# Two helices on a strand-and-loop face: a minibinder against a DUF1508 domain-containing protein

## Sequences and binding site

The target is a DUF1508 domain-containing protein from Desulfuromonadales bacterium; the sequence shown may be one domain of it. The binder is a 66-residue minibinder that meets it with two helices.

Target sequence: MMTTKGLPQIEIRRAGSQEFYFVFRLPSDGIFISIFFENISDVTAAIENIQRHSKINEYYLLETTPTEQTYFIFKPKIKGPIGQSTMYDHVSAMKSGLQYMKKHLLSAEIVDLTP

Starting design: MSREEEIKEIKQLIKQTKKNIDPLKVLIKELKKNKASAKKLRKIKRAERNTEAMLIYFKERLAELQ

Predicted starting complex, target first:
Amino acid sequence: MMTTKGLPQIEIRRAGSQEFYFVFRLPSDGIFISIFFENISDVTAAIENIQRHSKINEYYLLETTPTEQTYFIFKPKIKGPIGQSTMYDHVSAMKSGLQYMKKHLLSAEIVDLTP
Amino acid sequence: MSREEEIKEIKQLIKQTKKNIDPLKVLIKELKKNKASAKKLRKIKRAERNTEAMLIYFKERLAELQ
Repeated sequence: MMTTKGLPQIEIRRAGSQEFYFVFRLPSDGIFISIFFENISDVTAAIENIQRHSKINEYYLLETTPTEQTYFIFKPKIKGPIGQSTMYDHVSAMKSGLQYMKKHLLSAEIVDLTP
Repeated sequence: MSREEEIKEIKQLIKQTKKNIDPLKVLIKELKKNKASAKKLRKIKRAERNTEAMLIYFKERLAELQ
């Protein structure tokens, strides 16, 4: 189990030109990672959306991979998915990560780590 | 957790993430060849793209620790 070094954080990061995203760390070395957005304002809006709806069970869709791993995506009813979790080897670990996100995402500190 | 332990864990996450990419790419090719539904194809393409984004993130984390 990876320990956190502080309070739960949502990290804004840049992958490239017009490729901004956010990450929320989950227990057991997991993450939730967003899709790419063209600018920081779109990332900020996406963070506000997922925080506001973070406790709505029906927005978390559970999936499996060809290699029998499980993960969840976050998909608001009207918009496309905002992001997905890591792929877990065990359903129990995936559900723990989902519960952690539901519990802590709303109150997480937003940290801009773009260059 | 120590810095060295964190580096080891991130290296393992990078390896695990890489292992997931090729099966998703193979599945995408099979779905296109078999003319699978647009919804199913979009779902698997998205999973593949997000897995590649995770690899970028873990590599950035590793660079920050070294």

The site combines target strands and the loops beside them. One region is basic, with target Arg13, Arg14 and Arg25 close to Glu11 and Tyr21. Next to it is a more hydrophobic surface formed by target Tyr21, Val23, Ile31, Ile33 and Phe36. Further out are the polar residues Gln69 and Gln84, then Met87, the Thr65-Pro66-Thr67 loop and Pro81.

In the starting design, helix 2 covers most of this surface. Binder Tyr57, Met54 and Phe58 lie on the hydrophobic strands, Glu60 and Glu64 form salt bridges with target Arg13, and Lys43 pairs with target Glu63. Helix 1 brings Leu13 to target Asp29, Asn20 to Gln69 and Met87, and Pro23 and Leu27 to the threonine-proline loop.

Both the structures and the binding outcomes below are computed, not measured, so every effect on binding is a prediction. The starting design is the first current lead, and each variant is compared with the lead at that point.

## The arginine patch and the hydrophobic strands

E64D shortens an acidic side chain on helix 2, and is predicted to be harmful. Binder Glu64 forms a salt bridge with target Arg13, and Asp64 still forms it in the model. The charge is therefore not what changes; the shorter side chain may hold the pairing less favorably. The current lead keeps Glu64.

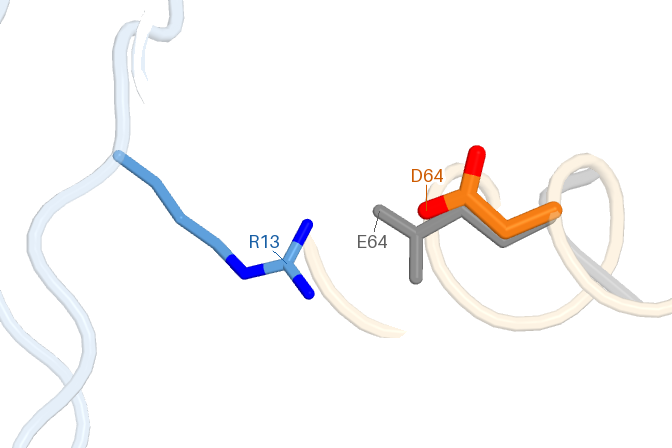
E64D on the binder, with the old side chain in gray, the new one in orange and target Arg13 in blue. Dashes in these pictures mark polar contacts in a single prediction; some don't hold up in repeat predictions, and the text doesn't count them.

R46K + R61M changes two basic residues of helix 2, and the pair is expected to be a weaker binder than the current lead. Lys46 still rests against target Pro81, as Arg46 does. At position 61, an arginine facing the like charge of target Arg25 becomes a methionine lying against it. Binder Asn20 and Pro23 gain contacts with the threonine-proline loop, while Met54 loses its contact with target Gln84. That loss may contribute, but the two mutations cannot be separated, and neither is kept.

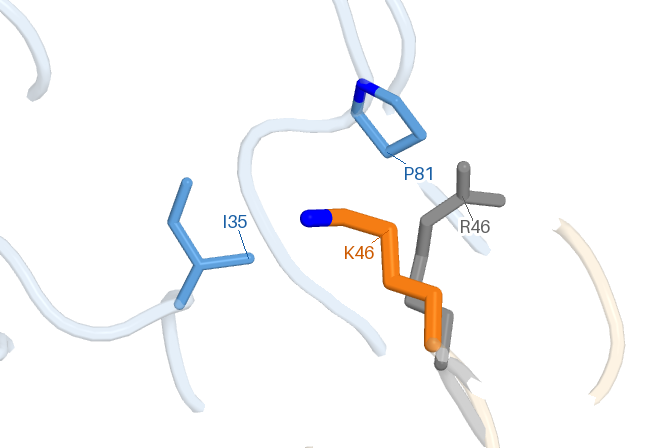
R46K on the binder, shown with target Ile35 and Pro81.

A53L + Y57W enlarges two side chains in the middle of helix 2, and its predicted binding is much weaker. In the current lead, Ala53 sits against target Phe36, while Tyr57 covers Arg13, Tyr21, Val23 and Ile31 and hydrogen-bonds to Arg25. Neither new side chain can be placed reliably, so there are no new contacts to compare. The added bulk may be hard to fit here, though this variant cannot say which mutation matters more. Ala53 and Tyr57 stay.

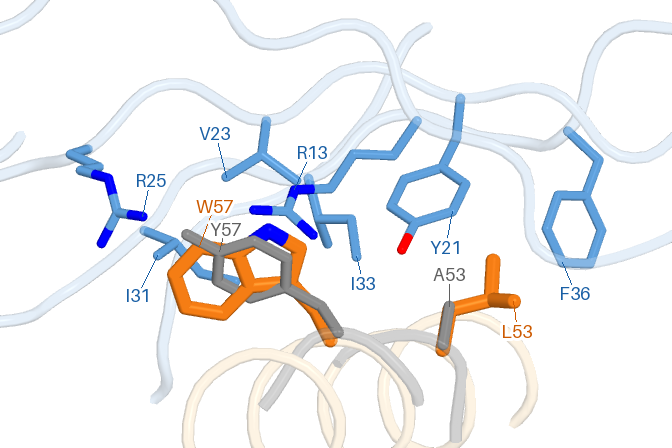
A53L and Y57W on the binder, shown with target Arg13, Tyr21, Val23, Arg25, Ile31, Ile33 and Phe36.

F58M replaces an aromatic residue of helix 2 with a flexible one, and is inferior to the current lead by the score. Phe58 lies against target Ile31, whereas Met58 only grazes it. New contacts appear elsewhere: Glu9 with target Asp29, Asn20 with Thr67 and Met54 with Ser85. They do not offset the change in the prediction, perhaps because the broad aromatic ring covers the isoleucine better. Phe58 is retained.

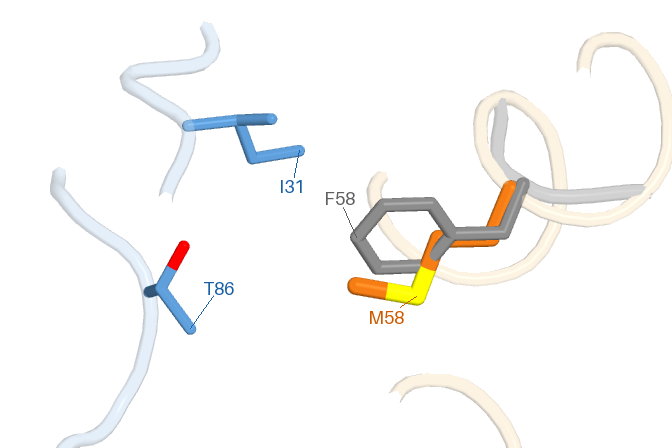
F58M on the binder, shown with target Ile31 and Thr86.

## From Ile31 to the helix 1 loop contacts

L24R + F58H puts more polar side chains on both helices, and the predicted effect is negative. Leu24 of helix 1 has only light contact with target Pro66 and Met87; Arg24 is just as loosely engaged, with Thr65 and Met87. On helix 2, His58 has no lasting contact with the target, so the contact between Phe58 and Ile31 disappears. Losing that hydrophobic contact is a plausible reason, although the variant does not isolate it. The current lead is unchanged.

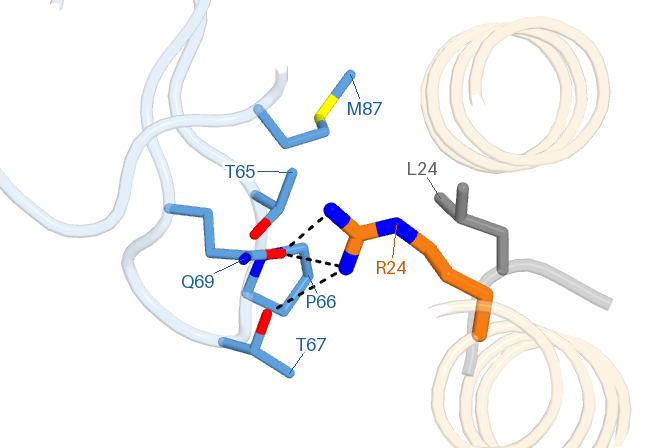
L24R on the binder, shown with target Thr65, Pro66, Thr67, Gln69 and Met87.

Q16F places an aromatic ring on helix 1, and is expected to be a much weaker binder. Gln16 touches target Gln69 only lightly, so little contact is at stake in the current lead. Phe16 has no dependable position in the model, which leaves the size of the drop unexplained by contacts. A large hydrophobic group may simply suit this polar neighborhood poorly. Gln16 remains.

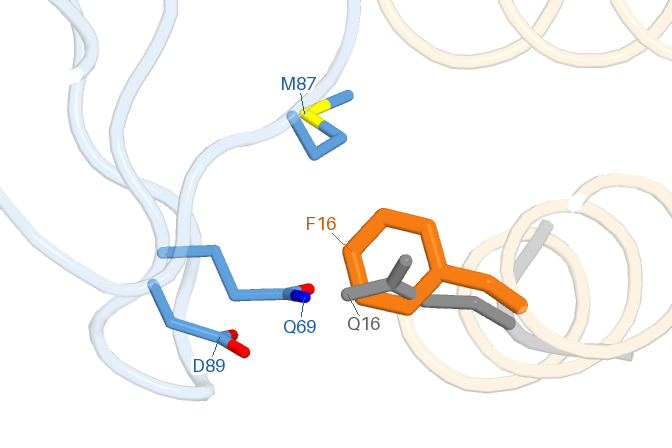
Q16F on the binder, shown with target Gln69, Met87 and Asp89.

## The center of helix 2

A53L, now made alone, is predicted to be harmful. Ala53 touches target Phe36; Leu53 reaches Tyr21, Ile33 and Phe36, and Met54 gains a contact with Ser85. The variant thus has more contact and a worse prediction. The contacts do not explain this, but crowding by the larger side chain is one possibility. The current lead keeps Ala53.

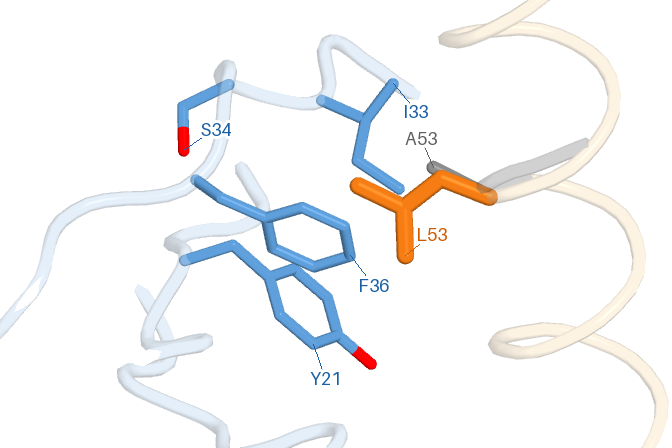
A53L on the binder, shown with target Tyr21, Ile33, Ser34 and Phe36.

A53L + Y57F combines the same leucine with the loss of one hydroxyl group, and its predicted binding is weaker than that of the current lead. Leu53 again reaches target Tyr21, Ile33 and Phe36. Phe57 keeps Arg13, Val23 and Ile31 but loses the contact with Tyr21 and the hydrogen bond to Arg25. Glu9, Gln16 and Asn20 on helix 1 gain contacts with Asp29, Asp89 and Thr67. Since A53L is unfavorable by itself, the share due to Y57F stays open. Neither mutation is adopted.

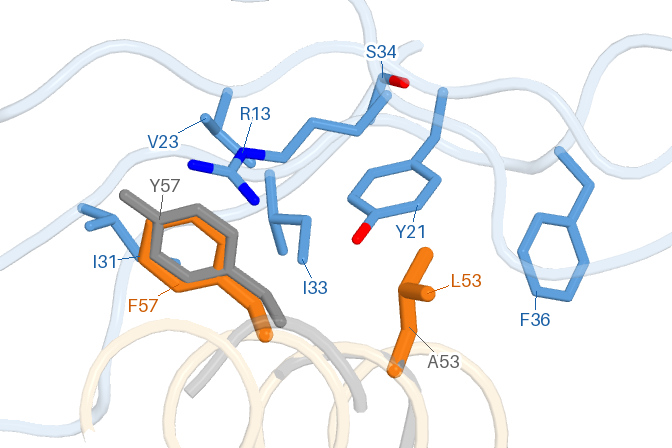
A53L and Y57F on the binder, shown with target Arg13, Tyr21, Val23, Ile31, Ile33, Ser34 and Phe36.

R46L + M54I makes position 46 hydrophobic and gives position 54 a branched side chain; the pair is inferior by the score. In the current lead, Arg46 rests on target Pro81, and Met54 spans Ile31, Ile33, Gln84 and Thr86. Neither replacement has a trustworthy placement. Isoleucine may be too short and stiff to span what methionine does, but the effects of the two mutations remain entangled. Arg46 and Met54 stay in place.

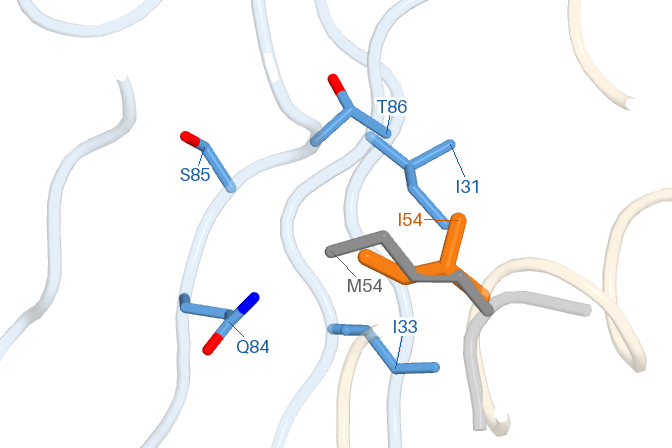
M54I on the binder, shown with target Ile31, Ile33, Gln84, Ser85 and Thr86.

## The polar edge around Gln84 and Tyr71

T51R lengthens and charges a helix 2 side chain, and is predicted to weaken binding. Thr51 only brushes target Gln84 and Met87. Arg51 does more: it lies against Tyr71 and Met87 and hydrogen-bonds to Gln84. Meanwhile, Met54 loses its contact with Ile31. The new polar contacts may not repay that hydrophobic loss. Thr51 is kept.

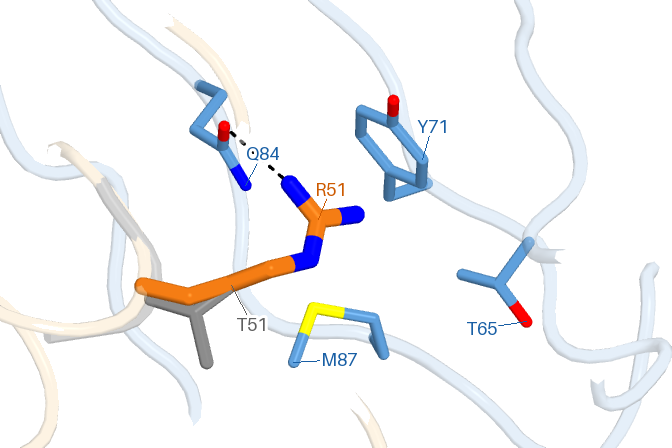
T51R on the binder, shown with target Thr65, Tyr71, Gln84 and Met87.

A47S adds a hydroxyl group to helix 2, and the predicted effect is negative. Ala47 makes slight contact with target Tyr71, Gln84 and Met87, while Ser47 forms a hydrogen bond with Tyr71. Asn20 also gains hydrogen bonds to Thr65 and Thr67, and Phe58 a contact with Thr86. None of these gains accounts for the poorer prediction, and the contacts give no clear reason for it. Ala47 stays in the current lead.

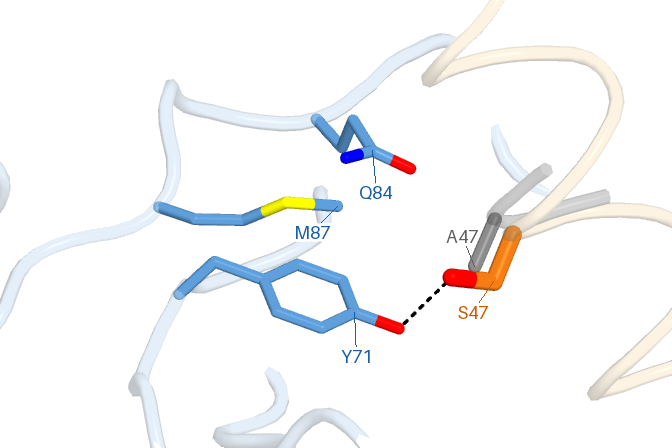
A47S on the binder, shown with target Tyr71, Gln84 and Met87.

## The binder's N-terminal region and the proline loop

E6Y + L27K changes both ends of helix 1, and is expected to be a much weaker binder. Glu6 has no steady contact with the target, whereas Leu27 sits against Pro66. Neither Tyr6 nor Lys27 is confidently positioned. Replacing a hydrophobic residue with a charged one next to a proline could be costly, but the pair does not show which mutation is responsible. Both original residues are retained.

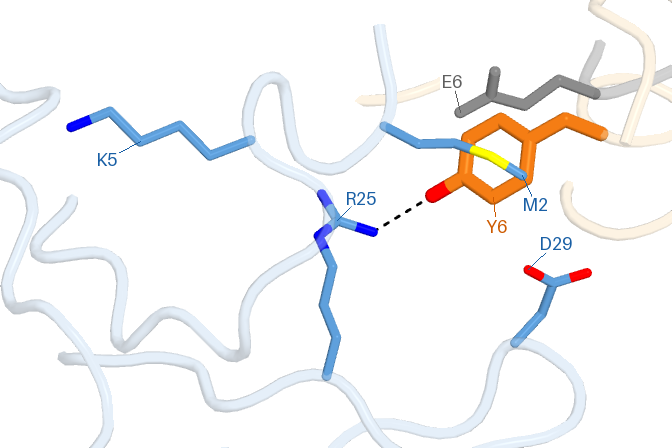
E6Y on the binder, shown with target Met2, Lys5, Arg25 and Asp29.

M1Y alters the loop at the very start of the binder, and is inferior by the score. Binder Met1 lightly touches target Met1, and Tyr1 just as lightly touches Thr4. Asn20 and Met54 gain contacts with Thr67 and Ser85. With so little contact at position 1 in either form, the contacts do not explain the outcome. Met1 is kept.

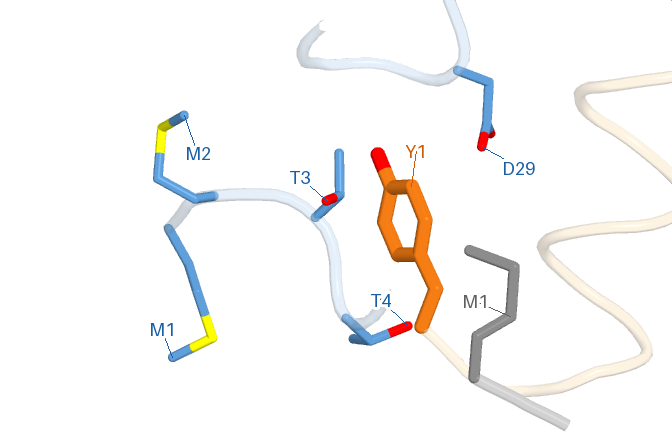
M1Y on the binder, shown with target Met1, Met2, Thr3, Thr4 and Asp29.

## Tyr57 and the Gln69 contact

Y57L removes the aromatic ring and hydroxyl group at position 57, and is predicted to be harmful. Tyr57 touches target Arg13, Tyr21, Val23 and Ile31 and hydrogen-bonds to Arg25. Leu57 cannot be placed with confidence. It has no polar group with which to replace that hydrogen bond, which may be part of the cost. Tyr57 remains.

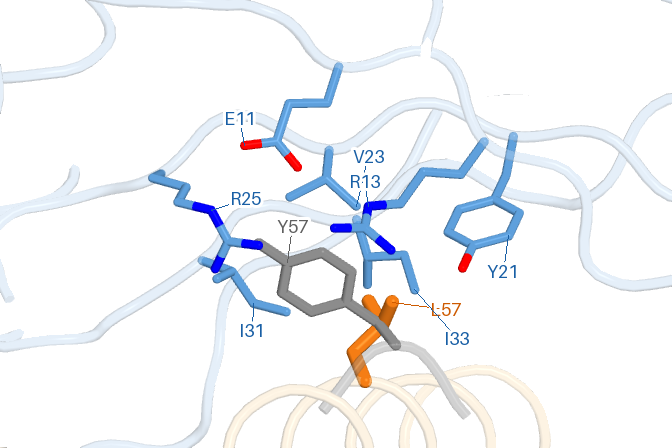
Y57L on the binder, shown with target Glu11, Arg13, Tyr21, Val23, Arg25, Ile31 and Ile33.

N20D exchanges an amide for an acid on helix 1, and its predicted binding is much stronger. Asp20 keeps the hydrogen bond to target Gln69 but not the contact that Asn20 makes with Met87. On helix 2, Tyr57 gains a contact with Glu11, and Glu60 lies more closely against Arg13. These modest changes do not fully explain so large an effect. N20D is carried forward, and the design containing it is the new current lead.

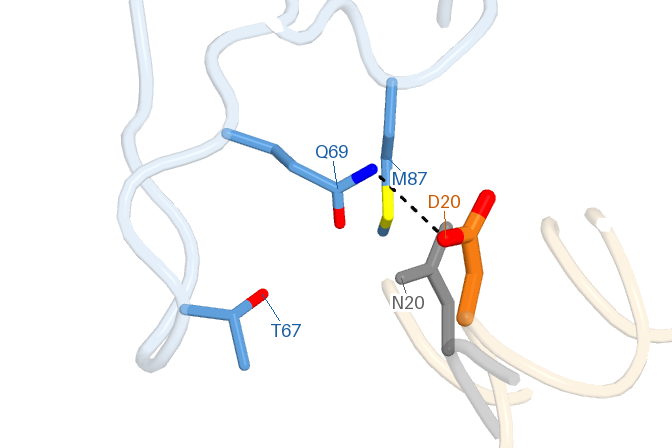
N20D on the binder, shown with target Thr67, Gln69 and Met87.

## Helix 2 flanks and the proline loop

N50F + R61E, added to the Asp20 lead, is predicted to be essentially neutral. Asn50 contacts and hydrogen-bonds to target Gln84; Phe50 instead spreads over Ser34, Ile35, Gly83 and Gln84. Arg61 faces the like charge of Arg25, and Glu61 forms a salt bridge with it. Ala53 gains Ile33, but Pro23 loses Thr67, Met54 loses Gln84 and Glu60 loses some of its contact with Arg13. Gains and losses may roughly cancel. The pair is not carried forward.

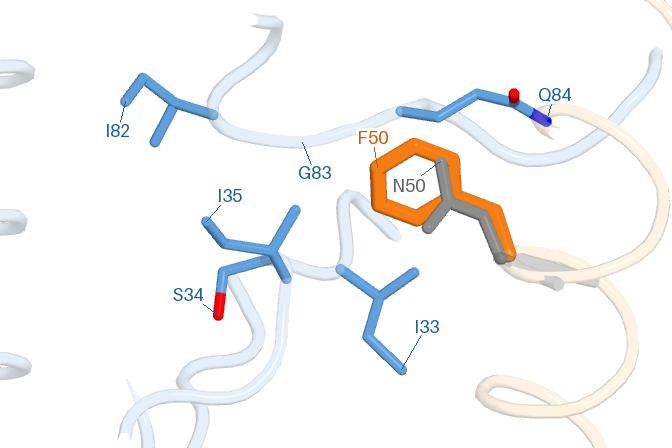
N50F on the binder, shown with target Ser34, Ile33, Ile35, Ile82, Gly83 and Gln84.

E60D shortens another acidic residue of helix 2, and is expected to be harmless, with predicted binding about equal to the lead's. Glu60 forms a salt bridge with target Arg13 and a hydrogen bond to Tyr21. Asp60 has only loose contact with Arg13, Arg14 and Tyr21. Binder Glu64 also pairs with Arg13, which may soften the loss. The current lead keeps Glu60.

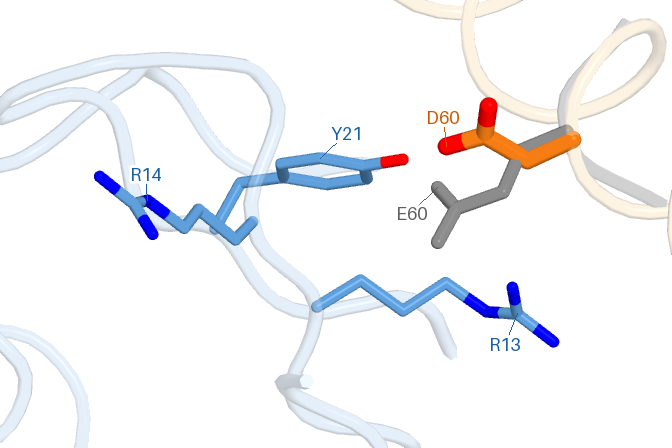
E60D on the binder, shown with target Arg13, Arg14 and Tyr21.

L27W + A53G enlarges a helix 1 side chain and trims one on helix 2; the pair is predicted to be helpful, and is superior to the Asp20 lead. Trp27 keeps the contact with target Pro66 and adds Thr65. Gly53 touches Ile33 and Phe36 only lightly, and Ala47 gains a contact with Tyr71. The broad aromatic surface of tryptophan may suit the proline loop, but the benefit cannot be assigned to either mutation alone. Both are carried forward.

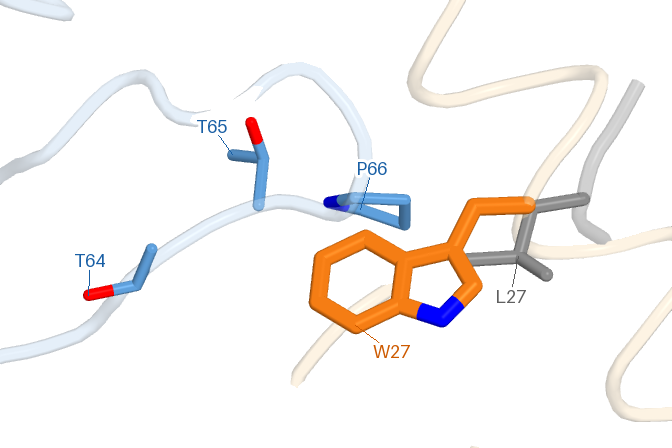
L27W on the binder, shown with target Thr64, Thr65 and Pro66.

## The final design

The overall best design carries N20D + L27W + A53G, and its predicted binding is much stronger than that of the starting design.

Final design: MSREEEIKEIKQLIKQTKKDIDPLKVWIKELKKNKASAKKLRKIKRAERNTEGMLIYFKERLAELQ

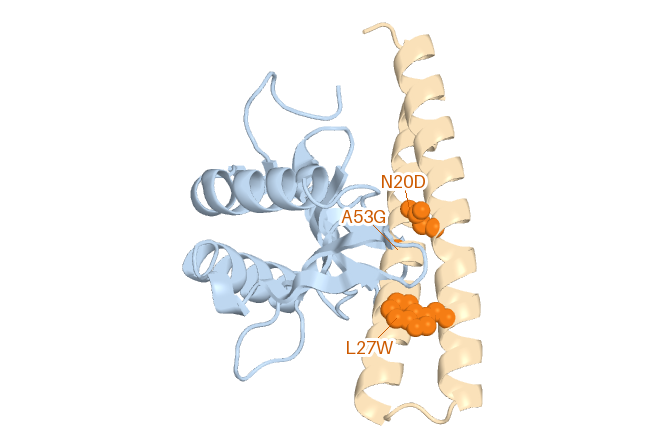
The whole final complex, with the target in pale blue, the binder in pale orange and the side chains that differ from the start as orange spheres.

## What this target wants from a binder

The predictions favor a helix 2 that combines acidic and aromatic side chains. Against target Arg13, they favor glutamate at position 64, while position 60 appears to accept either glutamate or aspartate. Tyrosine is the preferred residue at position 57, where it offers both a ring and a hydrogen bond; leucine is unfavorable, and tryptophan and phenylalanine were modeled only alongside the unfavorable A53L. Phenylalanine at position 58 suits Ile31 better than methionine does, and histidine fared poorly as part of a pair.

Position 53 calls for a small side chain. Leucine is unfavorable even though it makes more contacts, and glycine appears in the improved pair. Alanine at 47 and threonine at 51 are also preferred to the replacements modeled there, so an extra hydrogen bond is not a reliable guide to improvement.

On helix 1, the clearest preference is for aspartate at position 20, beside Gln69. A large hydrophobic residue at position 27 looks suitable for the proline loop: tryptophan belongs to a favorable pair and lysine to a very unfavorable one, though neither was isolated. Phenylalanine at position 16 is best avoided.

Some positions remain unresolved. Arg46, Met54 and Arg61 were changed only in pairs, and Lys43, which pairs with Glu63, was never varied. Keeping them is the cautious choice, not a demonstrated requirement.